The target was bacterial ribosome-binding factor A.

Target sequence: MARIRIGRLESELTKIITRTISAKLRDKNLAFITIRNLELSNDMSYAKIFYTFIGKMNKKNVQTALEKSSGVFKSEIAKAKFMRKIPNLIFQFDDISEKTRSLDDIFEKIHAEQDKNENT

Starting minibinder sequence: DPELEREFRRFRRIARRYARMYVRAENNPASEEDWRELERMGLRFPDAHVRFLNALERYLERLSQ

Structure prediction before any mutation:
Amino acid sequence: MARIRIGRLESELTKIITRTISAKLRDKNLAFITIRNLELSNDMSYAKIFYTFIGKMNKKNVQTALEKSSGVFKSEIAKAKFMRKIPNLIFQFDDISEKTRSLDDIFEKIHAEQDKNENT
Amino acid sequence: DPELEREFRRFRRIARRYARMYVRAENNPASEEDWRELERMGLRFPDAHVRFLNALERYLERLSQ
Repeated sequence: MARIRIGRLESELTKIITRTISAKLRDKNLAFITIRNLELSNDMSYAKIFYTFIGKMNKKNVQTALEKSSGVFKSEIAKAKFMRKIPNLIFQFDDISEKTRSLDDIFEKIHAEQDKNENT
Repeated sequence: DPELEREFRRFRRIARRYARMYVRAENNPASEEDWRELERMGLRFPDAHVRFLNALERYLERLSQ
């Protein structure tokens, strides 16, 4: 099925983008970003890249840094030579807090049970 | 939920180690070996993060049933 091949490409794209952040960009604004999901269009013209981060970072600064780095990401993708067409990259922040708001107490209980004095 | 607790503890441990290594590399001259180790941890951190978030999502889905 085309979805299985797309999934393999999505996995490879995710690996390249993550490695590029870690090894090539070395940008502290991007050091703690996690690519949660990547959706490659069927014609491979674009990829939606859903990311999140930890810490007190400015979402606008992170978004800008990702967009400014798009050329570097595309160059690294091209060097890997697993795609003929290099997709345009669309970075979208994935606000996980919306999915977990009803369970914020569960998160705090887990922390409190394990790190009462280590919360610094 | 044992899976969620396990993945959270793993993620927290990896995240703390990675953050400490990153700060050390910024404040001191870093060897090529230091950068290679930091790159390796830079791949482990997002993997651990995703594993934790997936476990959280599975747990939340069970609660909504």

Every structure and every effect on binding described here was computed, not measured.

The first trial combined F8W+F11Y+F45V and, according to the prediction, made the binder far worse at holding the target. In the starting design, F11 on the binder's first helix lay against target I54, and F45 on the second helix packed against target F32 and I54, while F8 had no steady partner. The mutant could not be placed on the target with confidence. Shrinking F45 or adding a hydroxyl to F11 may have spoiled the fit to these nonpolar loop residues, but no single mutation could be blamed. The starting design remained the running best.

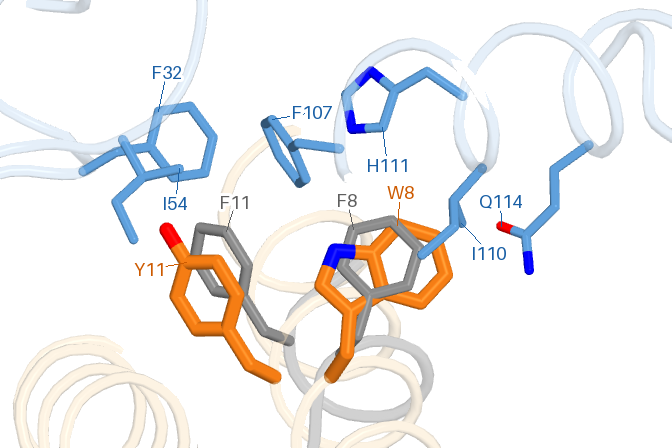
F8W and F11Y near target F32, I54 and F107, with old side chains in gray, new ones in orange and target residues in blue. Each close-up shows one of several predicted models, with close polar atoms joined by dashes; some don't hold up in repeat predictions, and the text doesn't count them.

With P46Y in place, the binder was predicted to fall far short of the running best. The proline, in the second helix, had nestled against target T18 and T34, where a helix runs beside a strand. The tyrosine variant had no reliable docking, which suggested that a large, rigid ring was hard to accommodate there. The mutation was dropped.

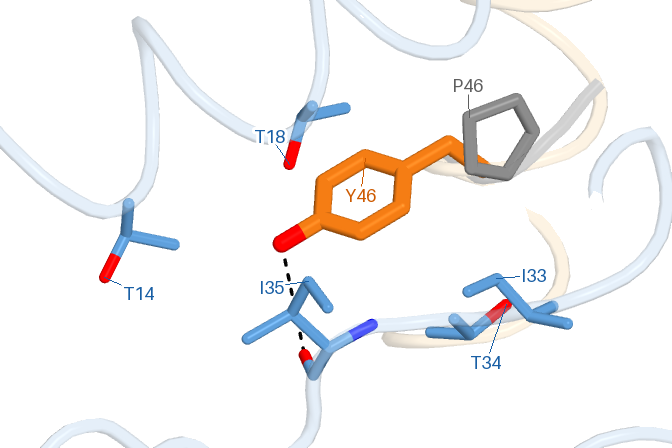
P46Y with target T18, I33, T34 and I35.

The next trial introduced R9K, and the binder was expected to bind the target about as before. Neither the arginine nor the lysine at this first-helix position made a lasting contact with the target. The exchange also preserved the positive charge, so the interface presumably had little to respond to, and R9 stayed.

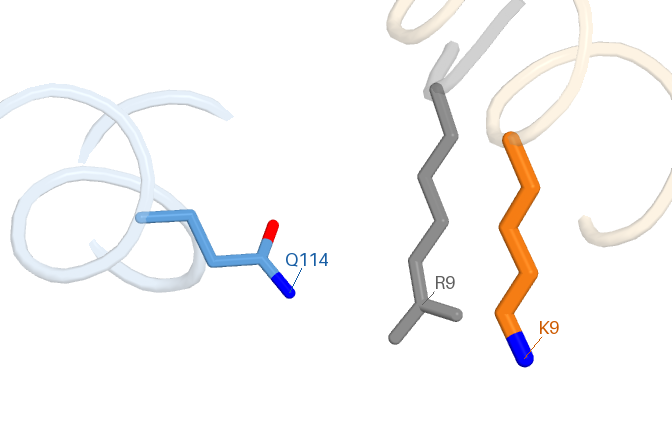
R9K shown with target Q114.

By the prediction, L53N left the binder much less able to hold the target. The leucine, on the second helix, had rested against target R36 and I96, and with asparagine no convincing complex emerged. Leucine can pack against both an isoleucine and the aliphatic stem of an arginine, whereas a polar amide of similar size probably could not make up for being shielded from water there. The leucine was retained.

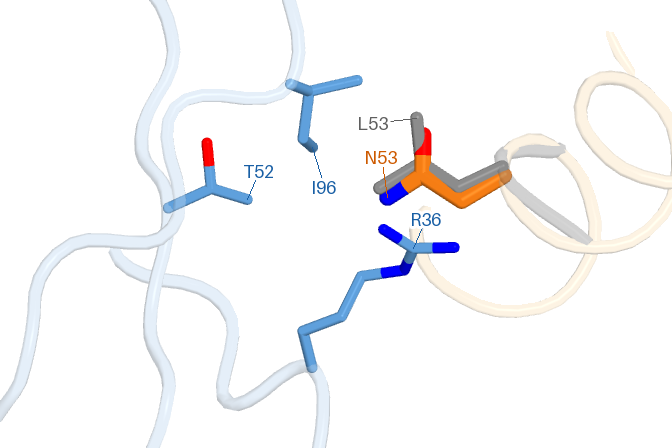
L53N, with the variant laid onto the earlier design's pose, beside target R36, T52 and I96.

Carrying F45Q, the binder underperformed the running best by a wide computed margin. This removed only the ring that had covered target F32 and I54, and that was enough to leave the binding mode uncertain. Together with the earlier variant containing valine, it suggested that this patch needed a broad hydrophobic face, which neither replacement offered. F45 was kept.

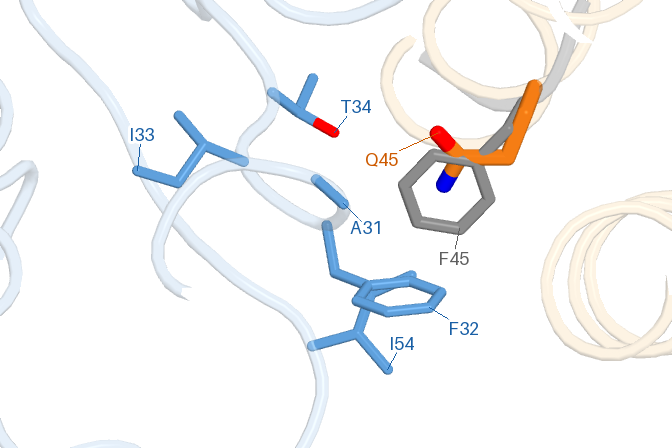
F45Q among target A31, F32, T34 and I54.

After P46M, the binder was predicted to bind the target more readily. Where proline had touched target T18 and T34, methionine kept T18 and reached along the target helix to I21 and S22. Its flexible, unbranched side chain could plausibly follow a surface that the stiff tyrosine could not, and removing a proline may also have steadied the binder's helix.

The surroundings adjusted too. Binder Y18 gained packing against target L25 and A31, binder Y22 moved its hydrogen bond from the backbone of target K28 to that of L25, and binder L43 let go of target R19. P46M was carried forward as the running best.

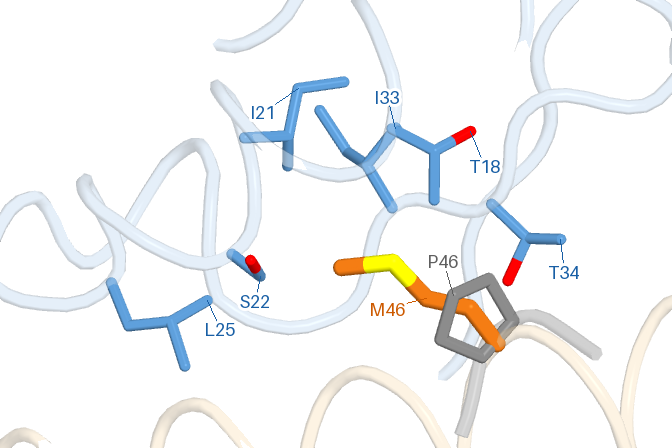
P46M with target T18, I21, S22 and T34.

In the model, W35R made the binder worse at holding the target. The tryptophan, on the second helix, had lain across target L25 and R26, whereas arginine put a positive charge close to that same R26. Binder Y18 and Y22 also lost their newly acquired contacts, although binder E39 gained a backbone hydrogen bond with target S22. Repulsion and lost packing were the likely costs, and the mutation was set aside.

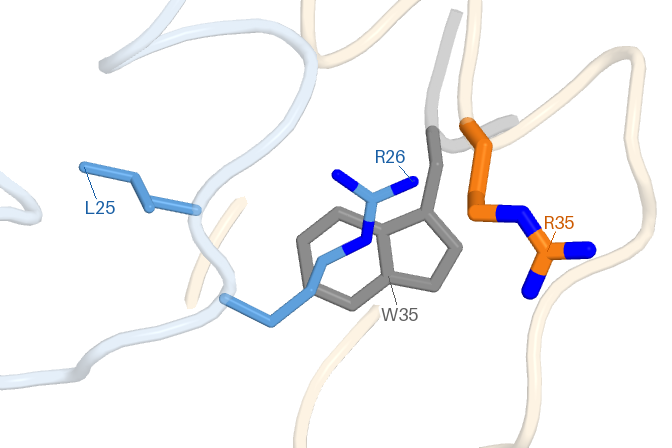
W35R beside target L25 and R26.

With A15E+Y22D+L60Y, the binder's predicted binding dropped far below that of the running best. On the first helix, A15 had only grazed target I54, but Y22 had packed against target L25, A31 and F32 and hydrogen-bonded to the L25 backbone. On the second, L60 had leaned on target K99 and T100. The variant gave no trustworthy arrangement and was discarded. Trading an aromatic ring for a short carboxylate against nonpolar residues was an obvious suspect, though the other mutations could have contributed.

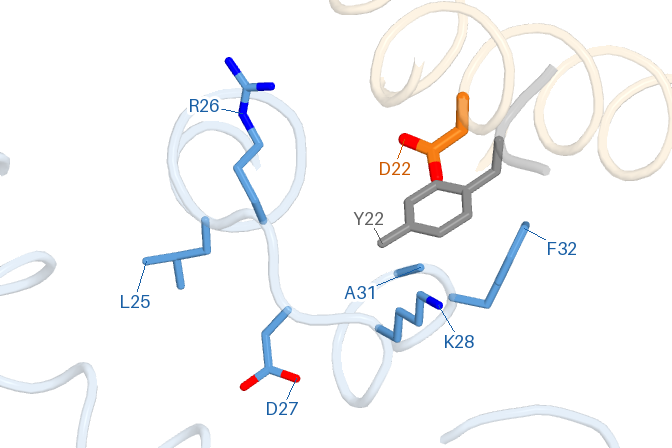
Y22D with target L25, K28, A31 and F32.

R16K came next, and the modelled binder bound the target much as it had before. Position 16, in the first helix, had no consistent contact with the target as either arginine or lysine. The conservative swap was not adopted.

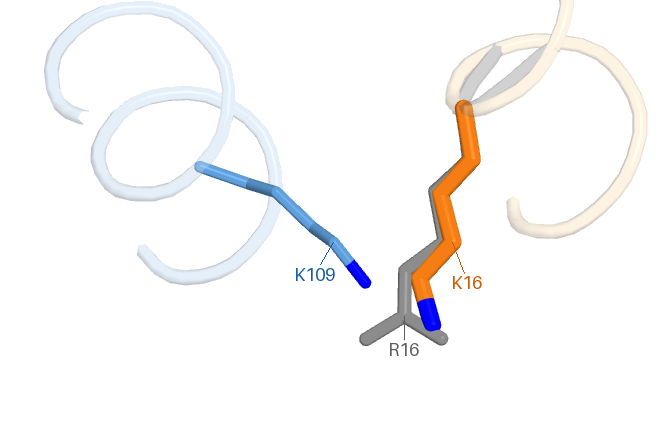
R16K and target K109, with the old binder laid onto the new pose.

According to the prediction, R16H made the binder no better or worse at holding the target. Histidine is shorter and mostly uncharged, yet it too found no regular partner. Neither length nor charge seemed to matter much at this position, and the running best was unchanged.

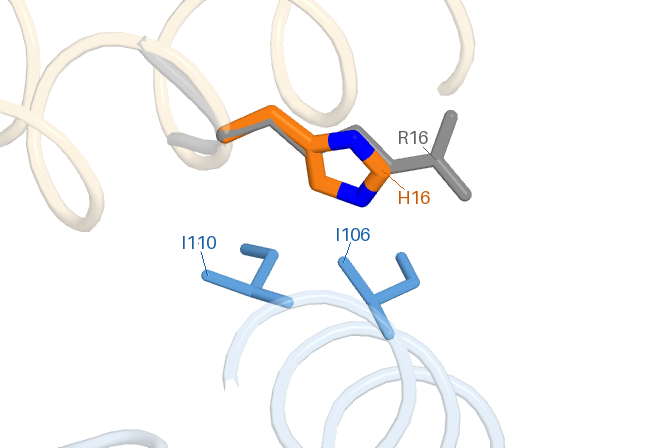
R16H with target I106 and I110, the old binder superimposed on the new pose.

Bearing R9H+Y18W+Y22I, the binder trailed far behind the running best in the calculation. In the running best, R9 touched target Q114, while Y18 and Y22 both packed against target L25, A31 and F32, hydrogen-bonding to the backbone at A31 and L25 respectively. No well-defined complex was found for the mutant, so it was not kept. Tryptophan changes the size and hydrogen-bonding geometry of the ring, and isoleucine has neither ring nor hydroxyl. A disturbed grip on the target loop therefore seemed likely, but the mutations were not tested separately.

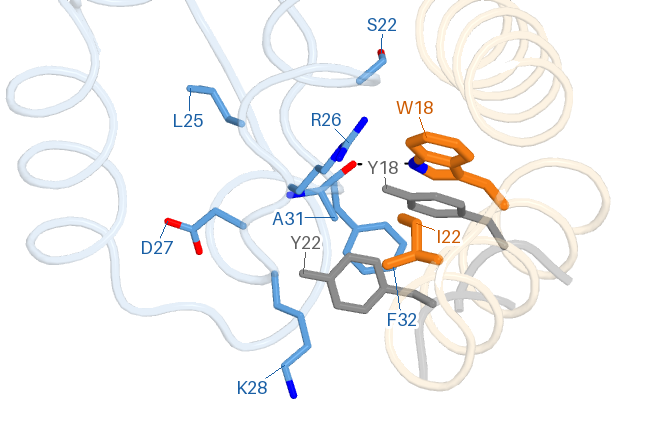
Y22I and Y18W with target L25, K28, A31 and F32.

Once G42K was introduced, the binder was expected to engage the target more readily. The glycine, in the second helix, had merely brushed target L25. Lysine laid its methylene chain against target I21, S22 and A31 and formed hydrogen bonds to the backbone of target I21 and L30. It appeared to fill a vacancy between the target's helix and loop, where backbone carbonyls could satisfy its charged tip.

Elsewhere, binder E57 gained packing against target I96, while binder Y18 and Y22 gave up their contacts with target L25. The design with P46M+G42K became the running best.

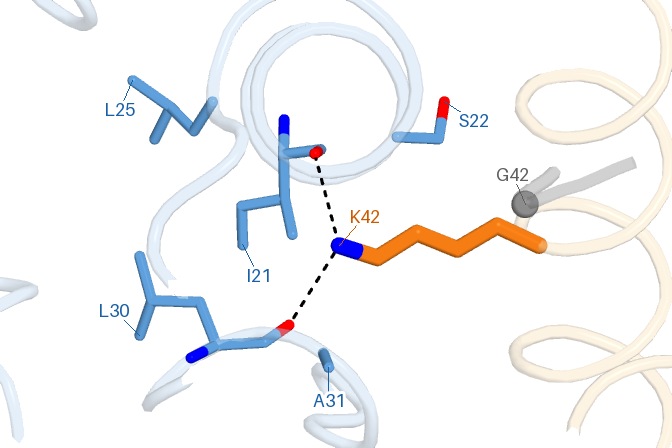
G42K among target I21, S22, L25, L30 and A31.

As computed, N54D left the binder's hold on the target essentially unchanged. On the second helix, the asparagine's hydrogen bond to target R36 became a salt bridge, and binder E57 lost its packing against target I96. Charged groups pay heavily for giving up water, so the ion pair may have been worth no more than the neutral bond it replaced. N54 stayed.

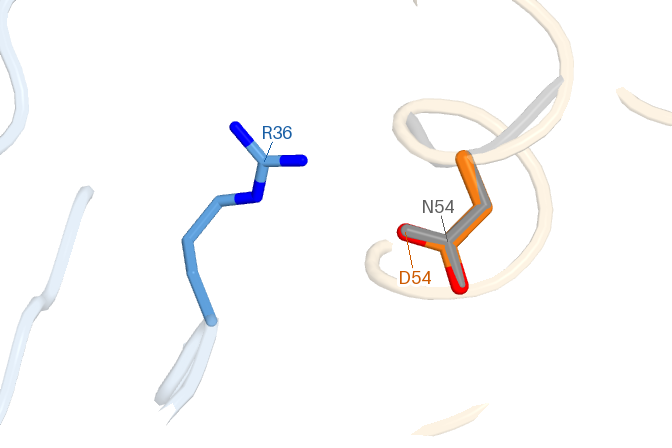
N54D beside target R36, with the old binder laid onto the new pose.

With F8Y in place, the binder matched the running best in predicted binding. The first-helix phenylalanine had scarcely reached target I106, and tyrosine settled more fully against it, while the contact between binder E57 and target I96 was lost. The added packing apparently brought no net benefit, and the mutation was not taken forward.

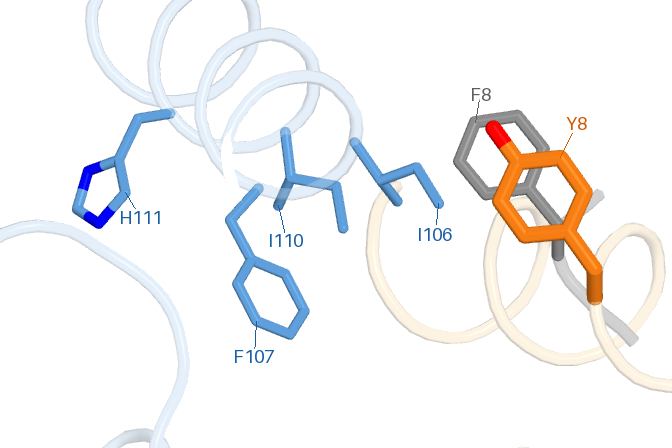
F8Y with target I106, F107, I110 and H111.

Given A19M, the binder was predicted to bind about as readily as before. The alanine, on the first helix, had sat against target F32, and methionine kept that contact while extending to target I54. There seemed to be room for a longer nonpolar side chain, but the contacts did not explain why the extra reach earned nothing. The alanine was retained.

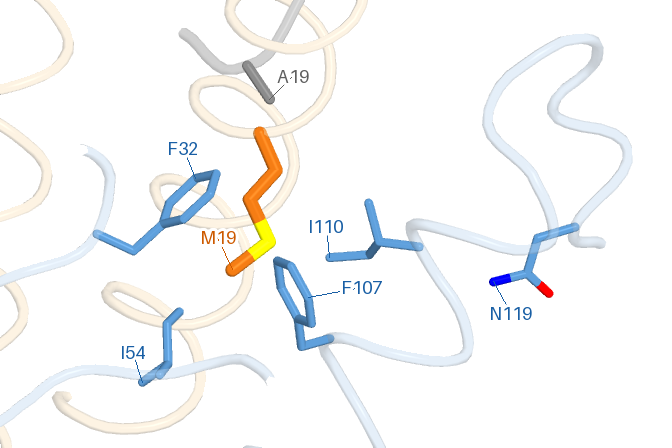
A19M near target F32, I54 and F107.

The prediction for D1S+E39D+V50R was a binder better at holding the target. Position 1, at the binder's N terminus, had no stable target contact in either form. On the second helix, D39 did what E39 had done, packing against target S22 and A23 and forming a salt bridge with target R26. R50, like the valine before it, only skimmed target T34 and I35, now brushing R36 as well.

Binder L56 gained packing against target L103, while binder F11 lost target I54 and binder E57 lost target I96. These shifts did not clearly account for the improvement, and no one mutation could be credited. All three entered the running best.

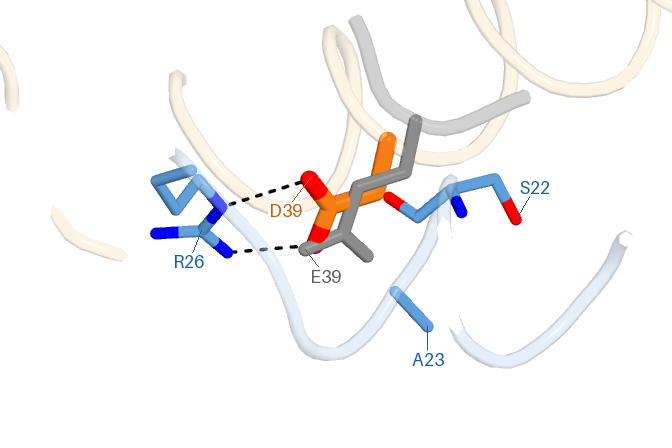
E39D with target S22, A23 and R26.

With L56I, the modelled binder came out level with the running best. The second-helix leucine had packed against target T100, L103 and F107, whereas the β-branched isoleucine reached only L103. Keeping a hydrophobic side chain against that residue may have been sufficient, but nothing was gained and L56 stayed.

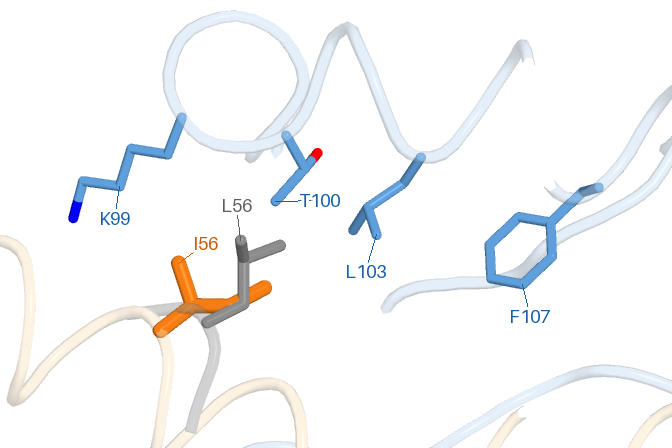
L56I with target K99, T100, L103 and F107.

The best design overall carried D1S+E39D+G42K+P46M+V50R. It was predicted to bind far better than the starting design, and its interface was modelled with confidence.

Final sequence: SPELEREFRRFRRIARRYARMYVRAENNPASEEDWRELDRMKLRFMDAHRRFLNALERYLERLSQ

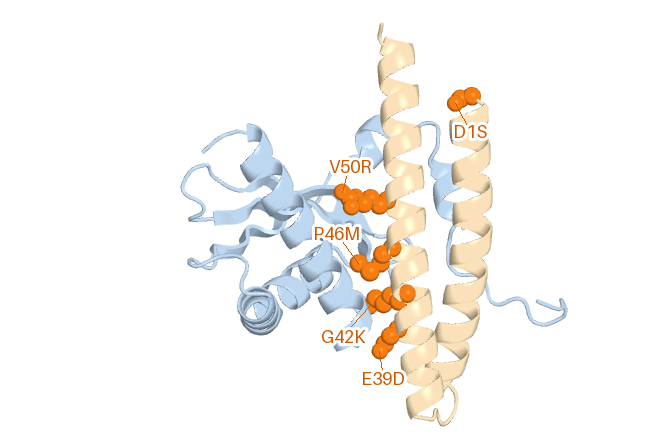
The whole final complex, with the target in pale blue, the binder in pale orange and the side chains that differ from the start as orange spheres.

Taken together, the predictions favored a binder whose second helix fitted closely against the target's helix, loop and strand from T18 to R36. The clearest gains came from long, flexible side chains: methionine at binder position 46, finally lying against target T18, I21, S22 and I33, and lysine at 42, combining packing with hydrogen bonds to the target backbone. On the same helix, they favored phenylalanine at 45 over target F32 and I54, leucine at 53 against target R36, and tryptophan at 35 against target R26.

The best model also kept binder Y18 and Y22 over target A31 and F32, acidic residues at binder positions 39 and 57 paired with target R26 and R36, a hydrogen bond from binder H49 to target T34, and aliphatic side chains at binder positions 56 and 60 along target K99 to F107. The case for these rested mainly on contacts or combined mutations. The single substitutions tried at binder positions 8, 9, 16, 19, 54 and 56 made little predicted difference. What the predictions argued against was a polar amide at 45 or 53, a bulky ring at 46, a positive charge at 35 and, less certainly, replacing the tyrosines at 18 and 22.